# Designing a minibinder for an IclR-type helix-turn-helix domain

An arginine sits on a strand of the target, a bacterial HTH IclR-type domain-containing protein, near a helix bearing methionine, isoleucine and tryptophan. An 83-residue minibinder lies across this site, mainly using its second helix.

Target sequence: MKTTYRRIEAVSKAIQILEFLATQKELATGPEIGRAVDIALGTVMCHLVTLEEAGFVQQVGGAYRLGMKLAIFWARVKSNLEGEIARKRQDLESISITRSN

Starting binder: SFREEAYEEFAGLNEREREDVFPFHLRNSYLEIATLKRKGGEEAERRIREIIEDVREFVEEQGGNKVKEEDFEEFLEEVREIL

Here is the predicted structure of the unmutated complex.
């Protein structure tokens, strides 16, 4: 596929790190991550510092797991949709006739 | 600790959002426990007990929130399978 924009390899690798961590059943070390996404340890550690500062990964005892940022993104999208539903329900009620006994 | 992390991460969330993300926070604790169990040793076992107790205390502080209580019971069942 032709494109006028170049893929940024560092961003692609950061995404691959997140995808890898999402599948793990245990914490993963920097060397394990580097092997999984095929980048040198020094480079993966730079990615991990960046991702941790942004809340996408978390270091625990020298190993890594996903941070809460992605879950928070999902929760906010869901919360916004629920707010829209609540407003639509309130609008409907405001034009509805309530019948007394 | 689990409690400190939960209060920091949840500070900007409403209660509905906190309920939504709580299972993800529990999964992160499960991953830590699974890693410690494979490592083994006295210190790892002590840390596992600390994690479980921290989660229990957090749920107790939520004032009878049944959603978090149900999630916690499921978490305990999963943890028992690897201990």
């Amino acid at each position: 596929m032709k494109t006028t924009y170049r893929r940024i390899e560092a961003v692609s690798k950061a995404i691959q790190i997140l995808e890898f961590l999402a599948t793990q059943k245990e914490l993963a070390t920097g060397p394990e991550i580097g092997r999984a996404v095929d980048i040198a340890l020094g480079t993966v550690m730079c990615h991990l510092v960046t991702l941790e500062e942004a809340g996408f990964v978390q270091q625990v005892g020298g190993a890594y797991r996903l941070g809460m940022k992605l879950a928070i993104f999902w929760a906010r999208v869901k919360s916004n949709l629920e707010g829209e539903i609540a407003r639509k329900r309130q609008d409907l009620e405001s034009i509805s006739i309530t019948r007394s006994n | 600790s689990f409690r400190e992390e939960a209060y920091e991460e949840f500070a900007g969330l409403n209660e509905r959002e906190r309920e939504d993300v709580f299972p993800f926070h529990l999964r992160n604790s499960y991953l830590e426990i699974a890693t410690l169990k494979r490592k083994g040793g006295e210190e790892a076992e002590r840390r596992i007990r600390e994690i479980i107790e921290d989660v229990r205390e957090f749920v107790e502080e939520q004032g009878g929130n049944k959603v978090k209580e149900e999630d916690f019971e499921e978490f305990l069942e999963e943890v028992r399978e690897i201990l």

All structures and binding effects here are a model's presumably reasonable guesses, not measurements. Each mutant edits the best binder so far, called the parent sequence.

## Arginine 16 to histidine, phenylalanine 24 to methionine

Problem: In helix 2, Arg16 pairs with target Glu82, and Phe24 rests on target Met68, Ala71 and Trp74. Would binding be better or worse after these edits?

Solution: Far worse, the model predicts. His16 hydrogen-bonds to Glu82, Met24 misses Trp74, and helix 1 loses contacts. Losing the salt bridge or the aromatic packing could be responsible.

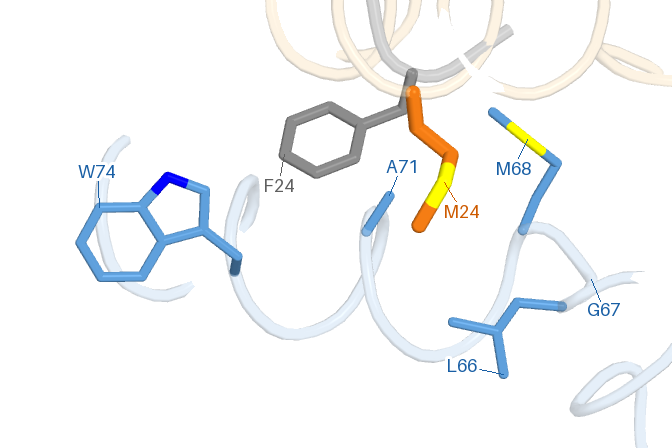
Phenylalanine 24 (gray) to methionine (orange), with target Met68, Ala71 and Trp74 (blue). Dashes in these pictures mark polar contacts in a single prediction; the text goes by what most predictions agree on, which may be fewer bonds.

## Glutamate 32 to tryptophan

Problem: Glu32, in helix 2, touches target Val60 and pairs with Arg65. Would this mutant be preferred over the parent sequence?

Solution: No, the parent sequence should bind far better. The mutant cannot be placed reliably, perhaps because a bulky ring replaces Arg65's charge partner.

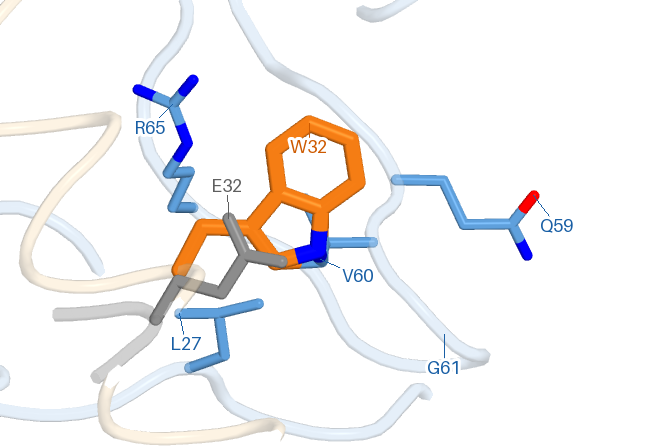
Glutamate 32 to tryptophan, with target Leu27, Val60 and Arg65.

## Glutamate 9 to arginine, leucine 31 to lysine

Problem: Glu9, in helix 1, touches target Met68; Leu31, in helix 2, lies against target loop residues Lys25 and Glu26. With only these differences, would binding remain the same?

Solution: No, predicted binding falls sharply. No trustworthy arrangement emerges, so contacts cannot explain why.

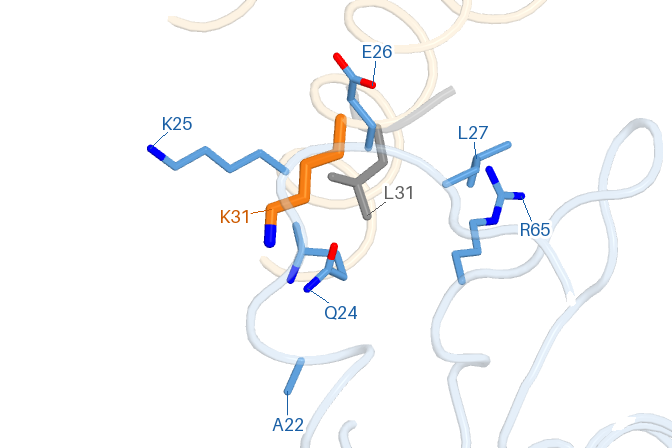
Leucine 31 to lysine, overlaid on the parent's pose, with target Lys25 and Glu26.

## Leucine 13 to phenylalanine, glutamate 17 to aspartate

Problem: Loop residue Leu13 meets target Ile72. Glu17, in helix 2, touches target Ala75 and hydrogen-bonds to Ser79. Would binding improve or worsen?

Solution: It is expected to worsen greatly. Phe13 only grazes target Arg76, while the shorter Asp17 loses its contacts and sits near the similarly charged Glu82. Either could hurt.

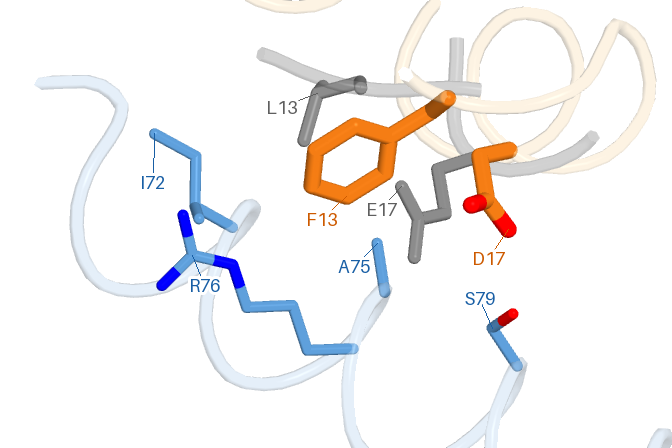
Leucine 13 to phenylalanine and glutamate 17 to aspartate, with target Ile72, Ala75, Arg76 and Ser79.

## Asparagine 28 to aspartate

Problem: Asn28, in helix 2, hydrogen-bonds with target Arg65 and the backbone of Leu66. Would the mutant engage the target better?

Solution: No, the prediction strongly favors the parent sequence, and the mutant's placement is uncertain. Aspartate lacks the amide's hydrogen-bond donor, which Leu66's backbone may need.

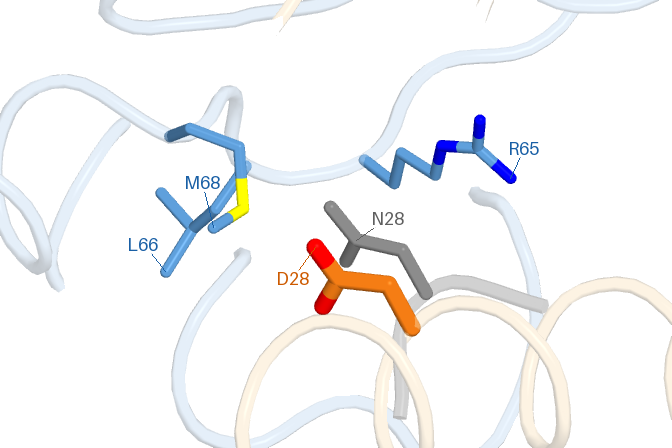
Asparagine 28 to aspartate, overlaid on the parent's pose, with target Arg65 and Leu66.

## Asparagine 14 to histidine, leucine 31 to phenylalanine

Problem: Loop residue Asn14 brushes target Ser79, and Leu31 touches target Lys25 and Glu26. Would binding stay the same?

Solution: No, it is predicted to drop steeply. Without a dependable structure, neither edit can be singled out.

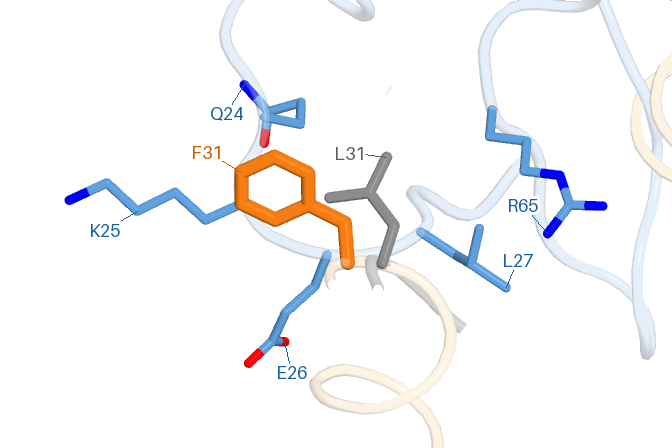
Leucine 31 to phenylalanine, overlaid on the parent's pose, with target Lys25 and Glu26.

## Alanine 34 to glutamate

Problem: Ala34, in helix 2, skims target Lys25 and Glu26. Would the mutant bind better or worse?

Solution: Much worse, by prediction. Glu34 finds no lasting partner, and binder Glu5 and Arg27 lose polar contacts, suggesting a shifted binder.

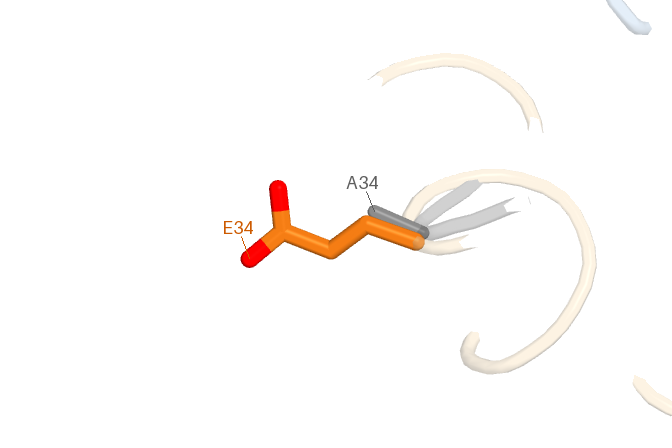
Alanine 34 to glutamate, with the old binder overlaid on the new pose and no target residue close enough to draw.

## Alanine 34 to lysine

Problem: Would lysine be preferred over Ala34 at this light contact with target Lys25 and Glu26?

Solution: No, the parent sequence is expected to bind far better. Lys34 also lacks a partner, and binder Leu31 slips from target Lys25 toward Leu27. Since both charges fare badly, the position may need a small or uncharged residue.

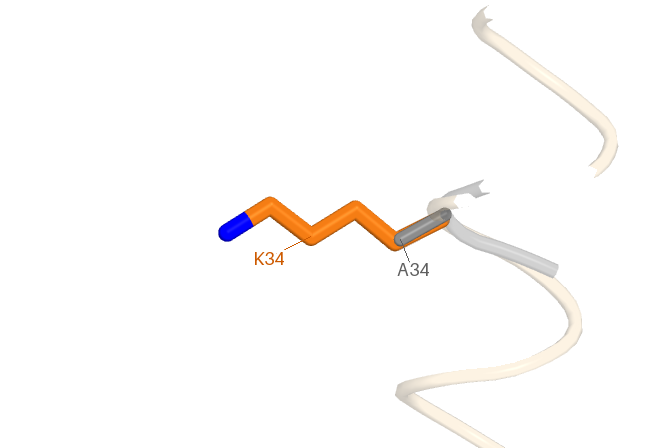
Alanine 34 to lysine, with the old binder overlaid on the new pose and no target residue close enough to draw.

## Serine 29 to glutamate

Problem: Ser29, in helix 2, hardly reaches target Arg65. If this were the only edit, would binding remain the same?

Solution: No, predicted binding increases. Glu29 forms a salt bridge with Arg65, probably thanks to its length and negative charge. This mutant becomes the parent sequence.

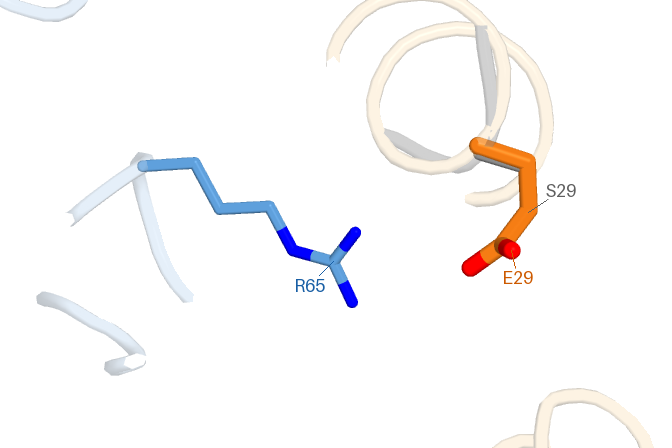
Serine 29 to glutamate, with target Arg65.

## Glutamate 5 to glycine

Problem: Glu5, in helix 1, hydrogen-bonds to target Gln58 and pairs with Arg65. Would binding be better or worse?

Solution: Neither, it should be similar. Gly5 makes no steady contact, but binder Glu29 and Glu32 may satisfy Arg65 already. The parent sequence keeps Glu5.

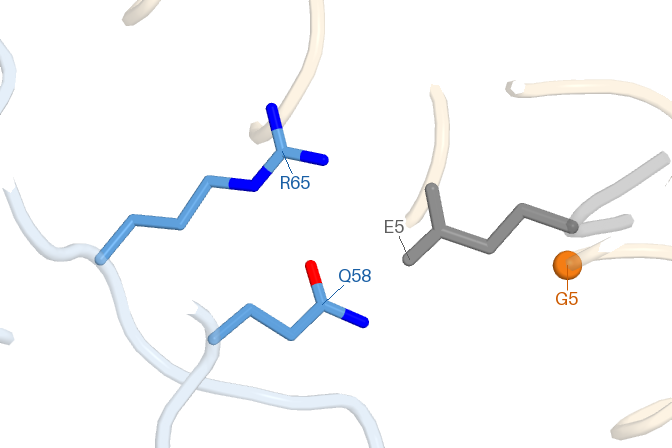
Glutamate 5 to glycine, with target Gln58 and Arg65.

## Aspartate 20 to tryptophan, tyrosine 30 to aspartate

Problem: In helix 2, Asp20 touches target Trp74 and pairs with Lys78; Tyr30 grazes target Lys25. Would this mutant be preferred?

Solution: No, the parent sequence binds better in the model. Trp20 spreads over target Ala75, Lys78, Ser79 and Glu82, while Asp30 holds no contact. The added packing may not repay the lost salt bridge, though either edit could matter.

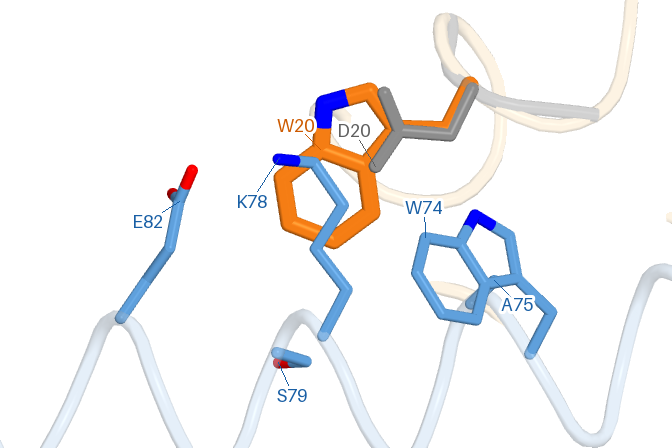
Aspartate 20 to tryptophan, with target Trp74, Ala75, Lys78, Ser79 and Glu82.

## Glutamate 9 to threonine, histidine 25 to methionine

Problem: Binder Glu9 and His25, in helices 1 and 2, both touch target Met68; Glu9 now also hydrogen-bonds to Gln58. Would binding stay the same?

Solution: No, it is predicted to rise. Thr9 gives up Gln58 but touches both Met68 and Ile72, and Met25 stays on Met68. Less polar side chains plausibly suit this hydrophobic patch, though the credit cannot be divided. Both edits enter the parent sequence.

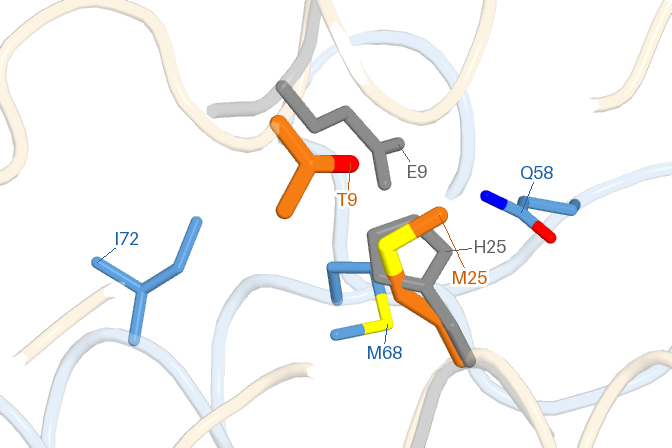
Glutamate 9 to threonine and histidine 25 to methionine, with target Gln58, Met68 and Ile72.

## Aspartate 20 to glycine, asparagine 28 to tyrosine

Problem: Asp20 pairs with target Lys78, and Asn28 bonds with target Arg65 and Leu66. Would these edits help or harm binding?

Solution: They are predicted to harm it greatly. Gly20 merely brushes target Ala75. Tyr28 keeps a bond to Leu66 and reaches Gln58 and Met68, but binder Arg16 and Glu29 lose their salt bridges. The ring may displace the helix, or glycine may loosen it.

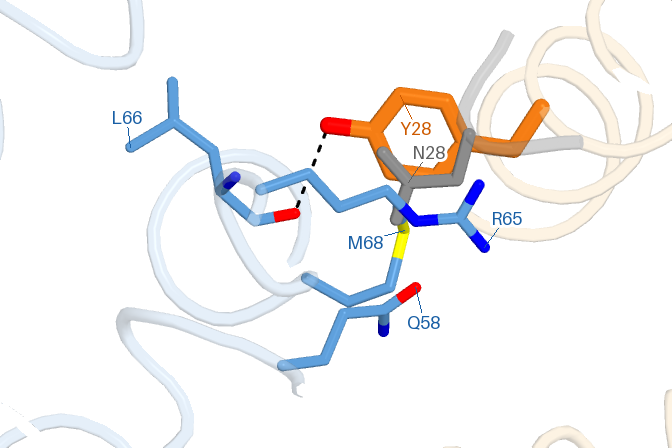
Asparagine 28 to tyrosine, with target Gln58, Arg65, Leu66 and Met68.

## Leucine 31 to phenylalanine

Problem: Leu31 still rests on target Lys25 and Glu26. Would a mutant with this edit alone be preferred?

Solution: No, the parent sequence should bind far better. Phe31 touches the same residues, but binder Val21 leaves target Ala71 and binder Arg38 loses packing on Glu26. The larger ring may tilt the helix.

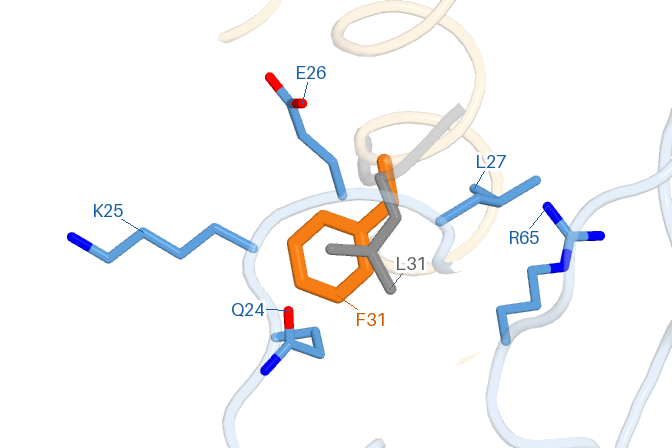
Leucine 31 to phenylalanine, with target Lys25 and Glu26.

## Leucine 13 to histidine, glutamate 29 to arginine

Problem: Leu13 touches target Ile72, and Glu29 pairs with target Arg65. Would binding remain the same?

Solution: No, a large decrease is predicted. His13 trades Ile72 for a hydrogen bond to Arg76, Arg29 faces Arg65, and binder Glu5 loses its salt bridge. Repulsion and lost hydrophobic packing may both contribute.

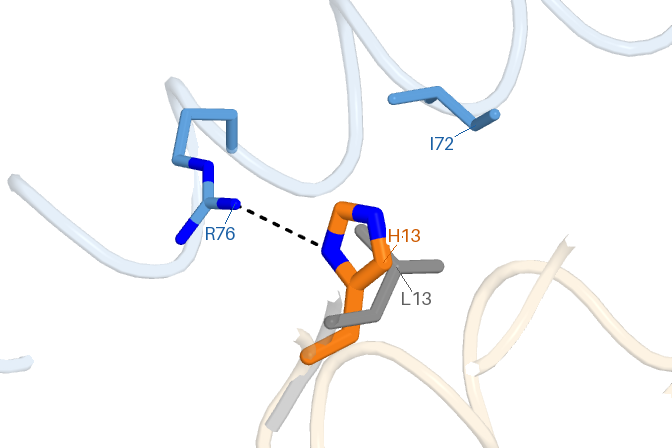
Leucine 13 to histidine, with target Ile72 and Arg76.

## Glutamate 5 to arginine, glutamate 17 to aspartate

Problem: Glu5 bonds with target Gln58 and Arg65; Glu17 contacts target Ala75 and Ser79. Would binding be better or worse?

Solution: Far worse, the model suggests. Arg5 sits near Arg65, and Asp17 exchanges Ser79 for a salt bridge with Arg76. Since glycine is tolerated at position 5, any harm there probably comes from the added charge or bulk.

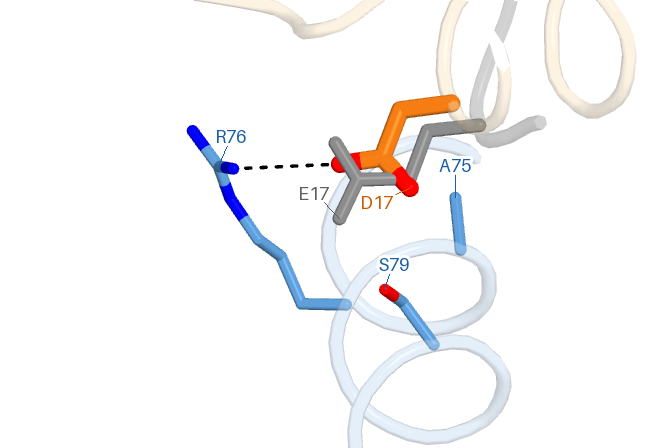
Glutamate 17 to aspartate, with target Ala75, Arg76 and Ser79.

## Valine 21 to alanine, glutamate 32 to asparagine

Problem: Val21, in helix 2, meets target Met68 and Ala71. Glu32 touches target Leu27 and Val60 and pairs with Arg65. Would this mutant be preferred?

Solution: No, predicted binding is far stronger for the parent sequence. Ala21 scarcely reaches Met68, and Asn32 offers Arg65 only a hydrogen bond. Both shorter residues give up packing, so either could be responsible.

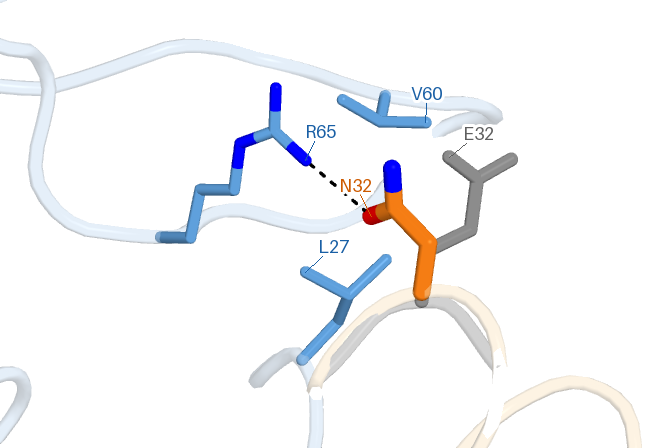
Glutamate 32 to asparagine, with target Leu27, Val60 and Arg65.

## What this target wants

The best design carries glutamate 9 to threonine, histidine 25 to methionine and serine 29 to glutamate. It is predicted to bind far better than the start, with a confidently modelled interface.

Final binder: SFREEAYETFAGLNEREREDVFPFMLRNEYLEIATLKRKGGEEAERRIREIIEDVREFVEEQGGNKVKEEDFEEFLEEVREIL

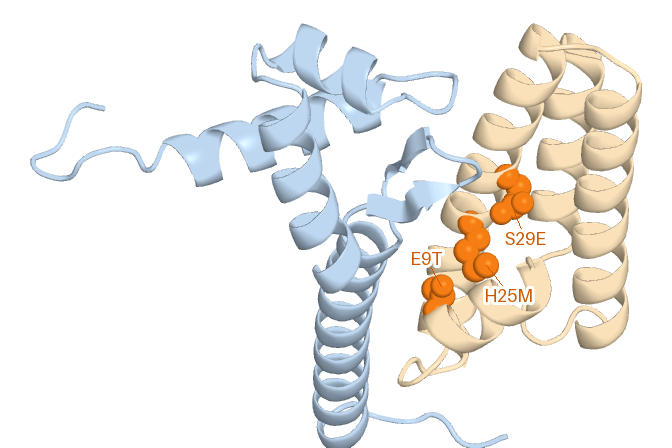
The final complex, with the target pale blue, the binder pale orange and the changed side chains as orange spheres.

The predictions favor glutamates at binder positions 29 and 32 around target Arg65, with Asn28 bonding to the neighboring backbone; Glu5 appears dispensable. On the target's hydrophobic patch of Met68, Ala71, Ile72 and Trp74, they favor largely nonpolar residues: Thr9, Leu13, Val21, Phe24 and Met25. Binder Arg16, Glu17 and Asp20 supply polar partners for target Glu82, Ser79 and Lys78. Support for these two groups comes from paired edits, so individual roles are less certain.

Beside the target's Lys25 and Glu26, the predictions favor keeping binder Leu31 and Ala34. They disfavor positive charge near Arg65, aspartate at 28, bulky rings at 31 or 32, and long charged side chains at 34.